# Designing a minibinder against Mvan_0910

This site on Mvan_0910, a putative S-adenosyl-L-methionine-dependent methyltransferase from Mycobacteriaceae, posed a mixed chemical problem. Its leucines, isoleucines and methionine lay among acidic residues and arginines, so a binder had to cover greasy surface without stranding the polar groups beside it. All structures here were computed, and outcomes reflect predicted interface scores, not measured affinities.

Target sequence: MADNDRDGWDPASGVGLSATEGAAARAVVGRRKTPLVRDPFAEPLVCAVGVDSLTRLAQQSGVDGESGFAIPRMVDWIAARTRFFDDYFNAGQTDGIRQSVILGAGLDSRTYRLPWLPGATVYEIDQPGVVEFKNETMDRLQAQPLADRRPVAADLRGDWAPPLRIRGFDPSLPTMWSAEGLLPYLRAEDQMQVLDEISALSSKGSRLAADTVDDIGELAARIALSRGPRNPVAESDADLGGASSSHAVAQRLQSHGWLSNTRPAPQLFAAYAMPPLAEDQELYRKITVVTAMLR

Starting binder, 86 residues: SKELKELLIFIIEHLMDVVKISIKNGEEEDKEALEYLKERKEKAKKNVGSKNIDFVLDFIEKMAEIFKKSGSNPFFLFELYDLVNS

In silico complex, binder last:
Amino acid sequence: MADNDRDGWDPASGVGLSATEGAAARAVVGRRKTPLVRDPFAEPLVCAVGVDSLTRLAQQSGVDGESGFAIPRMVDWIAARTRFFDDYFNAGQTDGIRQSVILGAGLDSRTYRLPWLPGATVYEIDQPGVVEFKNETMDRLQAQPLADRRPVAADLRGDWAPPLRIRGFDPSLPTMWSAEGLLPYLRAEDQMQVLDEISALSSKGSRLAADTVDDIGELAARIALSRGPRNPVAESDADLGGASSSHAVAQRLQSHGWLSNTRPAPQLFAAYAMPPLAEDQELYRKITVVTAMLR
Amino acid sequence: SKELKELLIFIIEHLMDVVKISIKNGEEEDKEALEYLKERKEKAKKNVGSKNIDFVLDFIEKMAEIFKKSGSNPFFLFELYDLVNS
């Protein structure tokens, strides 16, 4: 048996498995004939995790259905989301921002693949096990960051600001914050706490990008997904008002002085010339990206 | 449909892999889930002429606990639900 540490990362966190599924989707996207995004680290990262089904998905040659696998519509969403956040970081750099924080970084590869400008520092916050796995795996792949990459081991439901500051974060600098594929996995209280802490750590000119899922409790009930303390998809609608978490996020940011904008996923699909969502694809129609700028 | 069958088989295989990891990490009750998934995979592969819709809805209902426990992306279940109701 090979090294159990490489095959035995702890899926109990849930973030690691979900991150691997997202990375597998990014690998599929990159194999398309005209890929919206290319993430050359996605497939090697998935293979290093070693979940056979995801490895097979990540290794599919990039034409829907021709490889013998149905490709979930999730792959299209991951393409759009990845492109949106890539553009977000690149635009902030063009506008002179050099400090970035990726919340819930998981298997994010942007520090290794985006064209970071000289002086760019990127903090990647995730739980200790995720940070350790990614560091070890990227070292084994001989991947070289294209920015000053600073991993931060912290629980985003706890007090993550001190570990971030210890690693060198400067709250006087304008910052690009990202919360990609994160907020829907947090309880409403934890979502608001993260936004409050981001606001407390931000100076004028800082930016934020995040995605949310409206009505996620209602959608989960339709598939008989049991509510539980560890499954945020089954969180009570009462915690966020359930009907519009994107509104709650935008409103909380506005209360801290942010100017925000929301875009539903169908608008992103249209902007990227992707096939439109069918009316029966309710989940993806409930996804909203939020961007904000602190004046 | 062909797309429904292919997605169902992929999801079953994915959950089998997740459950195998869980069993390796000491979760004894997941041995029963693995045997159930093996049976469902074989039934999904066969052209039995039965009501595939009922088969898929029963699978979604029973797999919700595995998705909750594992932290796997529930989008897979939403996709099955959408396809069976389309």

Each step mutated the reference, meaning the best design so far, and was compared with it.

## The helical faces and their margins

Step 1, V18L, was predicted to diminish binding. Val18 in binder helix 1 rested against target Leu17, as did the leucine, but binder Ile60 lost target Ile223 while helix 3 picked up other contacts. The longer side chain may have nudged the binder out of its fit.

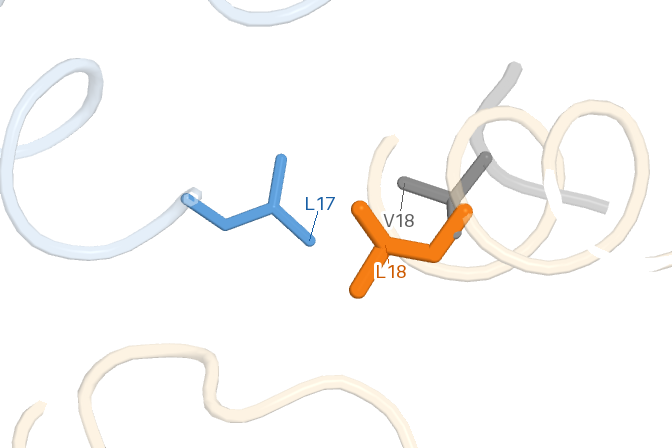
V18L beside target Leu17, with the old side chain gray, the new one orange and the target blue. Only one of the repeated predictions is pictured each time, with dashes for its possible hydrogen bonds; the text follows the consensus of the predictions, so the two can differ.

In step 2, E61L made the design far less likely to bind, by the model. Glu61 in binder helix 3 had only grazed target Ala224, and the mutant could not be placed reliably. So faint a contact did not explain the loss.

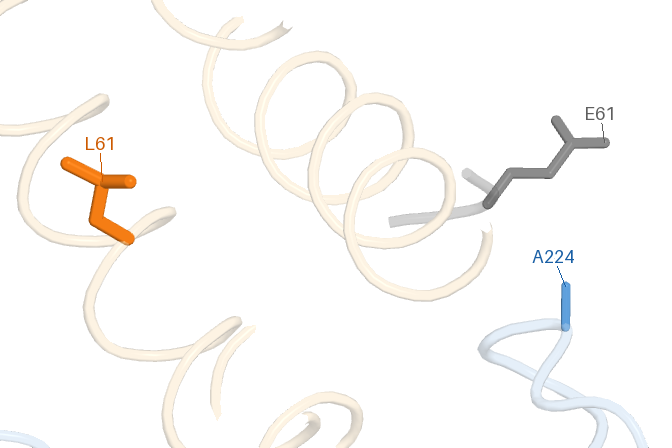
E61L laid onto the reference pose, near target Ala224.

F78I, step 3, left predicted affinity about unchanged and was not kept. In binder helix 4, isoleucine retained target Leu219 and Leu283 but gave up the ring's reach to Ala220 and Ile223. A smaller hydrophobic group apparently sufficed on this patch.

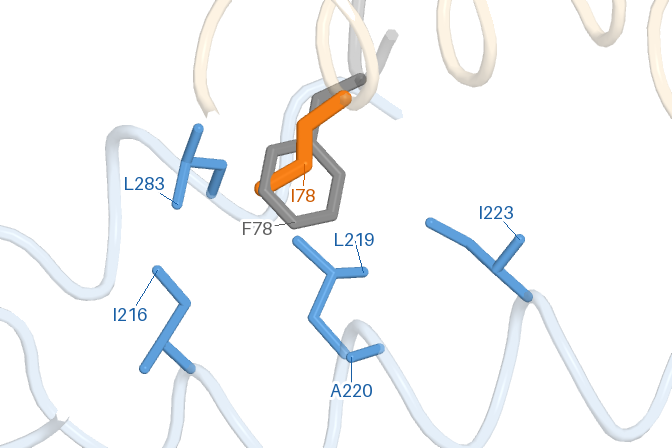
F78I among target Ile216, Leu219, Ala220, Ile223 and Leu283.

With K24L in step 4, predicted affinity decreased sharply. Lys24 in binder helix 1 had no consistent target partner, yet the mutant had no dependable pose. The contacts left this unexplained.

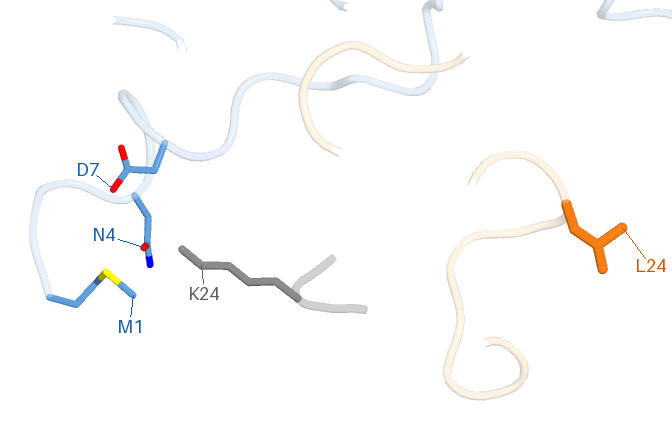
K24L overlaid on the reference pose, with target Met1, Asn4 and Asp7.

Step 5, S70E+L77D, was far inferior by the score. Ser70 in binder helix 3 had brushed target Gly14 and Leu17, while Leu77 in helix 4 had no regular contact. The mutant's placement was uncertain. Either new carboxylate might have been costly in nonpolar surroundings, but their effects were not separated.

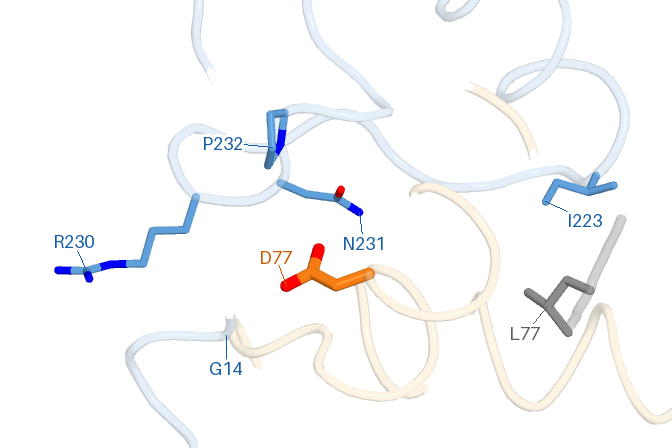
L77D superimposed on the reference pose, with target Gly14, Ile223, Arg230, Asn231 and Pro232.

D17M, in step 6, was predicted to diminish binding greatly. Although Asp17 in binder helix 1 sat near the like charge of target Asp52, it hydrogen-bonded to the side chain and backbone of target Ser53. Methionine yielded no trustworthy pose, suggesting that those bonds were worth more than relief from repulsion.

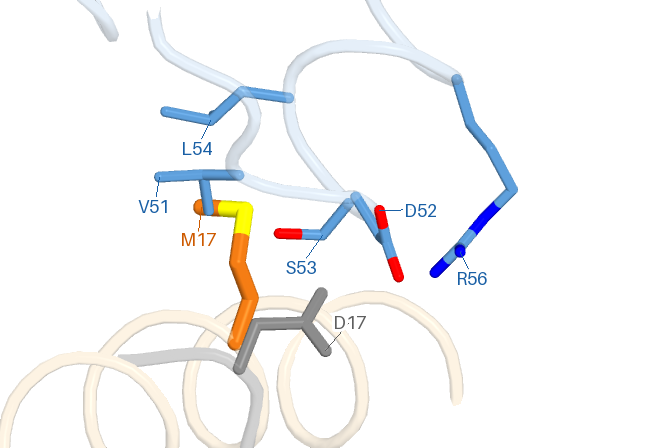
D17M laid onto the reference pose, with target Val51, Asp52, Ser53, Leu54 and Arg56.

Step 7, E3D, was about level by the score, so the starting design remained the reference. Glu3 in binder helix 1 had no lasting contact, and aspartate merely skimmed target Gly68. Shortening a peripheral side chain while keeping its charge seemed to matter little.

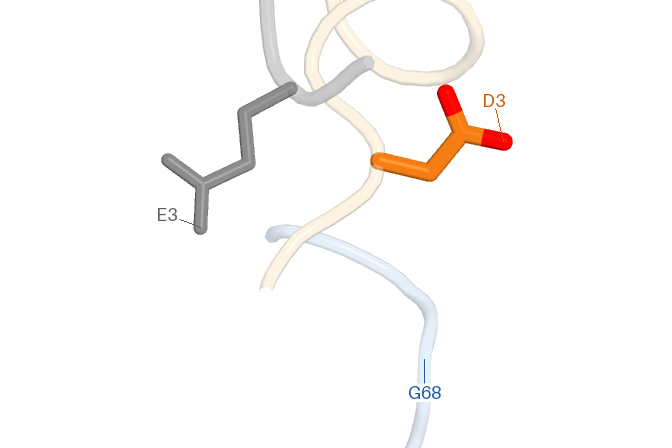
E3D near target Gly68, with the old binder laid onto the new pose.

## Helix 3, the following loop and helix 1

In step 8, I53P was predicted to boost binding and became the reference. Neither residue at this position in binder helix 3 steadily touched the target. Elsewhere, binder Leu7, Ile21 and Phe75 gained packing against target Pro72, Trp9 and Val213, respectively. Proline restricts the backbone, and may have helped indirectly by adjusting how the helices sat.

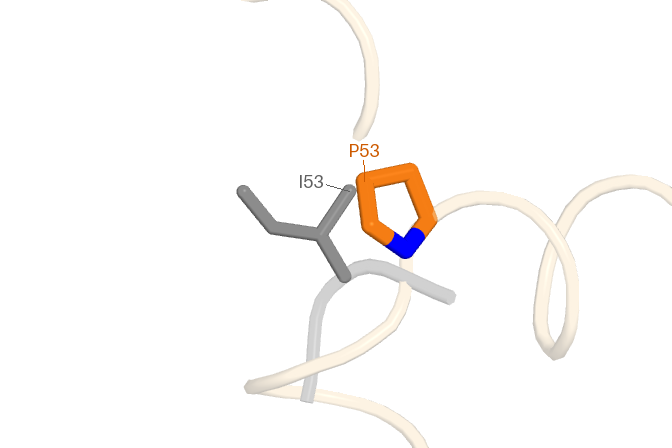
I53P, with no target residue close enough to draw.

Predicted affinity decreased with F10L+S72R in step 9. Phe10 in binder helix 1 had covered target Ser53, Leu57 and Phe69, and binder loop residue Ser72 had touched target Leu17 and hydrogen-bonded to Glu21. The mutant sat differently: its leucine met target Trp9, while its arginine bonded to the backbone of target Tyr185 and lay against Leu186 and the like-charged Arg187. Either mutation could have displaced the original arrangement.

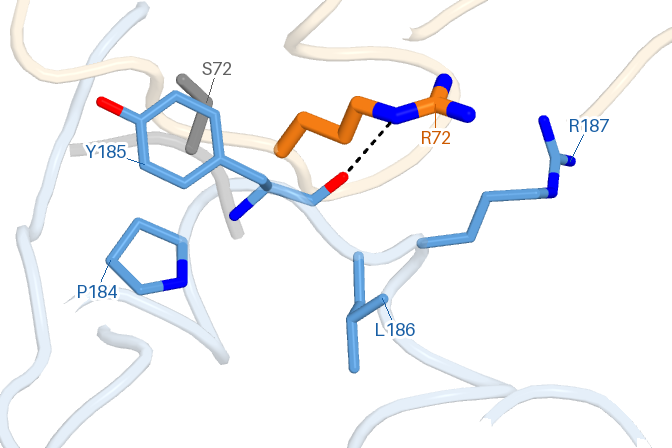
S72R with target Pro184, Tyr185, Leu186 and Arg187, the old binder laid onto the new pose.

Step 10, G71P, was inferior by the score. Gly71 in the binder loop had lightly touched target Leu17, Ser18 and Tyr185, whereas proline leaned on target Gly14. Among other rearrangements, nearby binder Asn73 lost target Met74. The loop may have needed backbone angles that glycine allows and proline forbids.

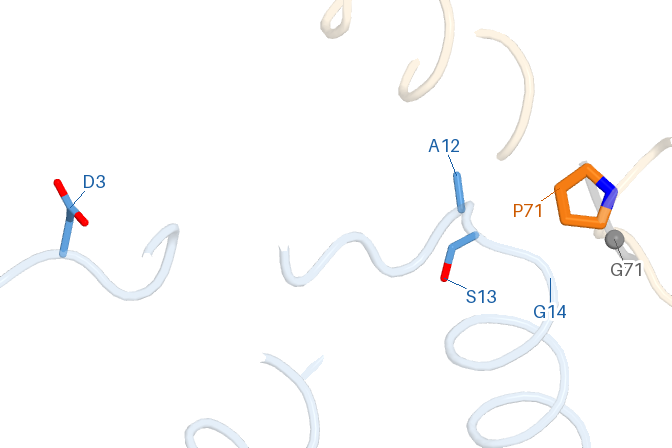
G71P with target Asp3, Ala12, Ser13 and Gly14.

## Helices 1 and 4 and the Arg73–Tyr284 patch

E13D+E79D, step 11, made the design more likely to bind, by the model, and both mutations were carried forward. In binder helix 1, Asp13 preserved the salt bridge to target Arg56. In helix 4, Asp79 kept the hydrogen bonds to target Tyr284 and the backbone of Arg73 and Met74, and added packing against Tyr284. The pose shifted, with binder Leu57 reaching target Ile223 and binder Asn73 bonding to target Glu21. Shorter acids may have held the same partners with less flexibility to lose, though this step could credit neither alone.

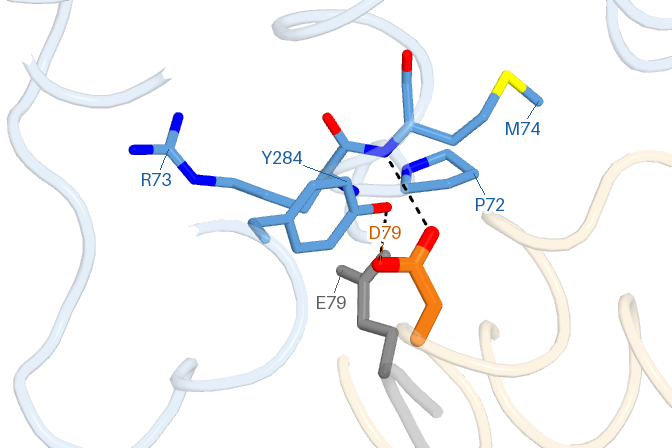
E79D with target Pro72, Arg73, Met74 and Tyr284.

Step 12, F10Q+D79S, brought a large decrease in predicted affinity. Binder Gln10 bonded to the backbone of target Phe69 in place of the ring's packing on Ser53 and Leu57. Binder Ser79 made only glancing contacts and lost the aspartate's hydrogen bonds. Both nonpolar cover and a polar anchor had gone, and either loss could have dominated.

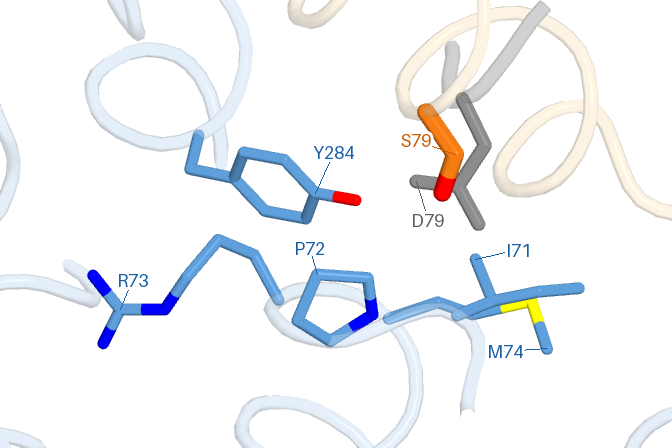
D79S with target Ile71, Pro72, Arg73, Met74 and Tyr284.

L15A was superior by the score in step 13 and joined the reference. Neither leucine nor alanine at this position in binder helix 1 engaged the target steadily. Binder Lys68 gained target Ile216 and binder Phe76 gained target Ile71, while some other packing disappeared. The smaller residue perhaps let the helices settle differently, but the contacts gave no direct explanation.

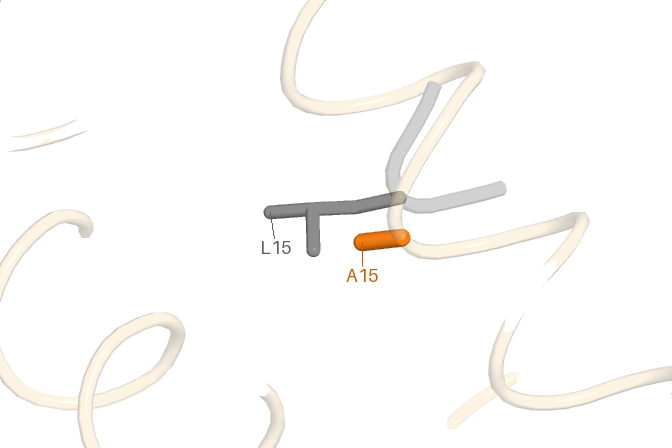
L15A, with no target residue within drawing range.

In step 14, the reversal D79E was predicted to diminish binding and was discarded. Binder Glu79 made the same hydrogen bonds as aspartate but traded packing on target Ile71 and Tyr284 for Pro72. Despite gains elsewhere, binder helix 3 lost contacts with target Ile216 and Ile223. This single mutation showed a preference for aspartate, possibly because the extra methylene altered the binder's seating.

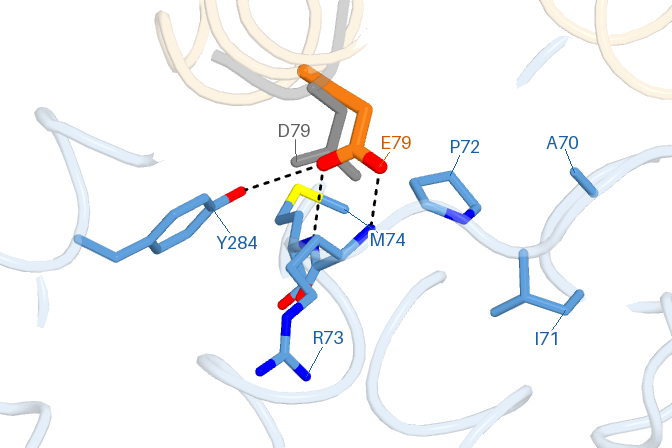
D79E with target Ala70, Ile71, Pro72, Arg73, Met74 and Tyr284.

## The whole interface

The best design carried E13D+L15A+I53P+E79D and was far superior to the start by the score, with a confidently predicted interface.

Final sequence: SKELKELLIFIIDHAMDVVKISIKNGEEEDKEALEYLKERKEKAKKNVGSKNPDFVLDFIEKMAEIFKKSGSNPFFLFDLYDLVNS

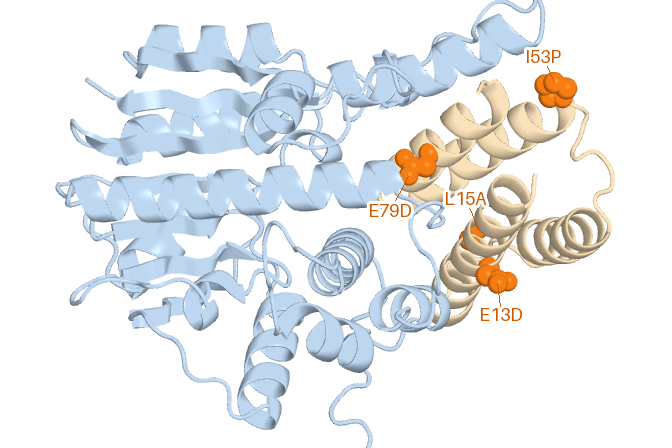
The final complex, with the target pale blue, the binder pale orange and side chains that differ from the start as orange spheres.

On binder helix 1, the predictions favored designs with Phe10 over target Leu57, an acid at position 13 facing target Arg56, and Asp17 bonded to target Ser53. Valine suited position 18 better than leucine. Binder His14, never varied, joined Ser72 and Asn73 in bonding to target Glu21.

On binder helix 4, they favored a short carboxylate at position 79, against target Tyr284 and the Arg73–Met74 backbone. Binder Phe75 and Phe76, also untested, covered target Met74, while position 78 accepted either phenylalanine or isoleucine. Away from the contact surface, binder Pro53 and Ala15 were preferred.

The predictions argued against proline at binder position 71, the paired mutations that removed Phe10, and acids placed together at positions 70 and 77. They also strongly disfavored the hydrophobic replacements tried for binder Asp17, Lys24 and Glu61. The latter two looked idle at first, yet formed salt bridges to target Asp10 and Arg227, respectively, in the final model, so such charges were worth keeping even without an obvious partner.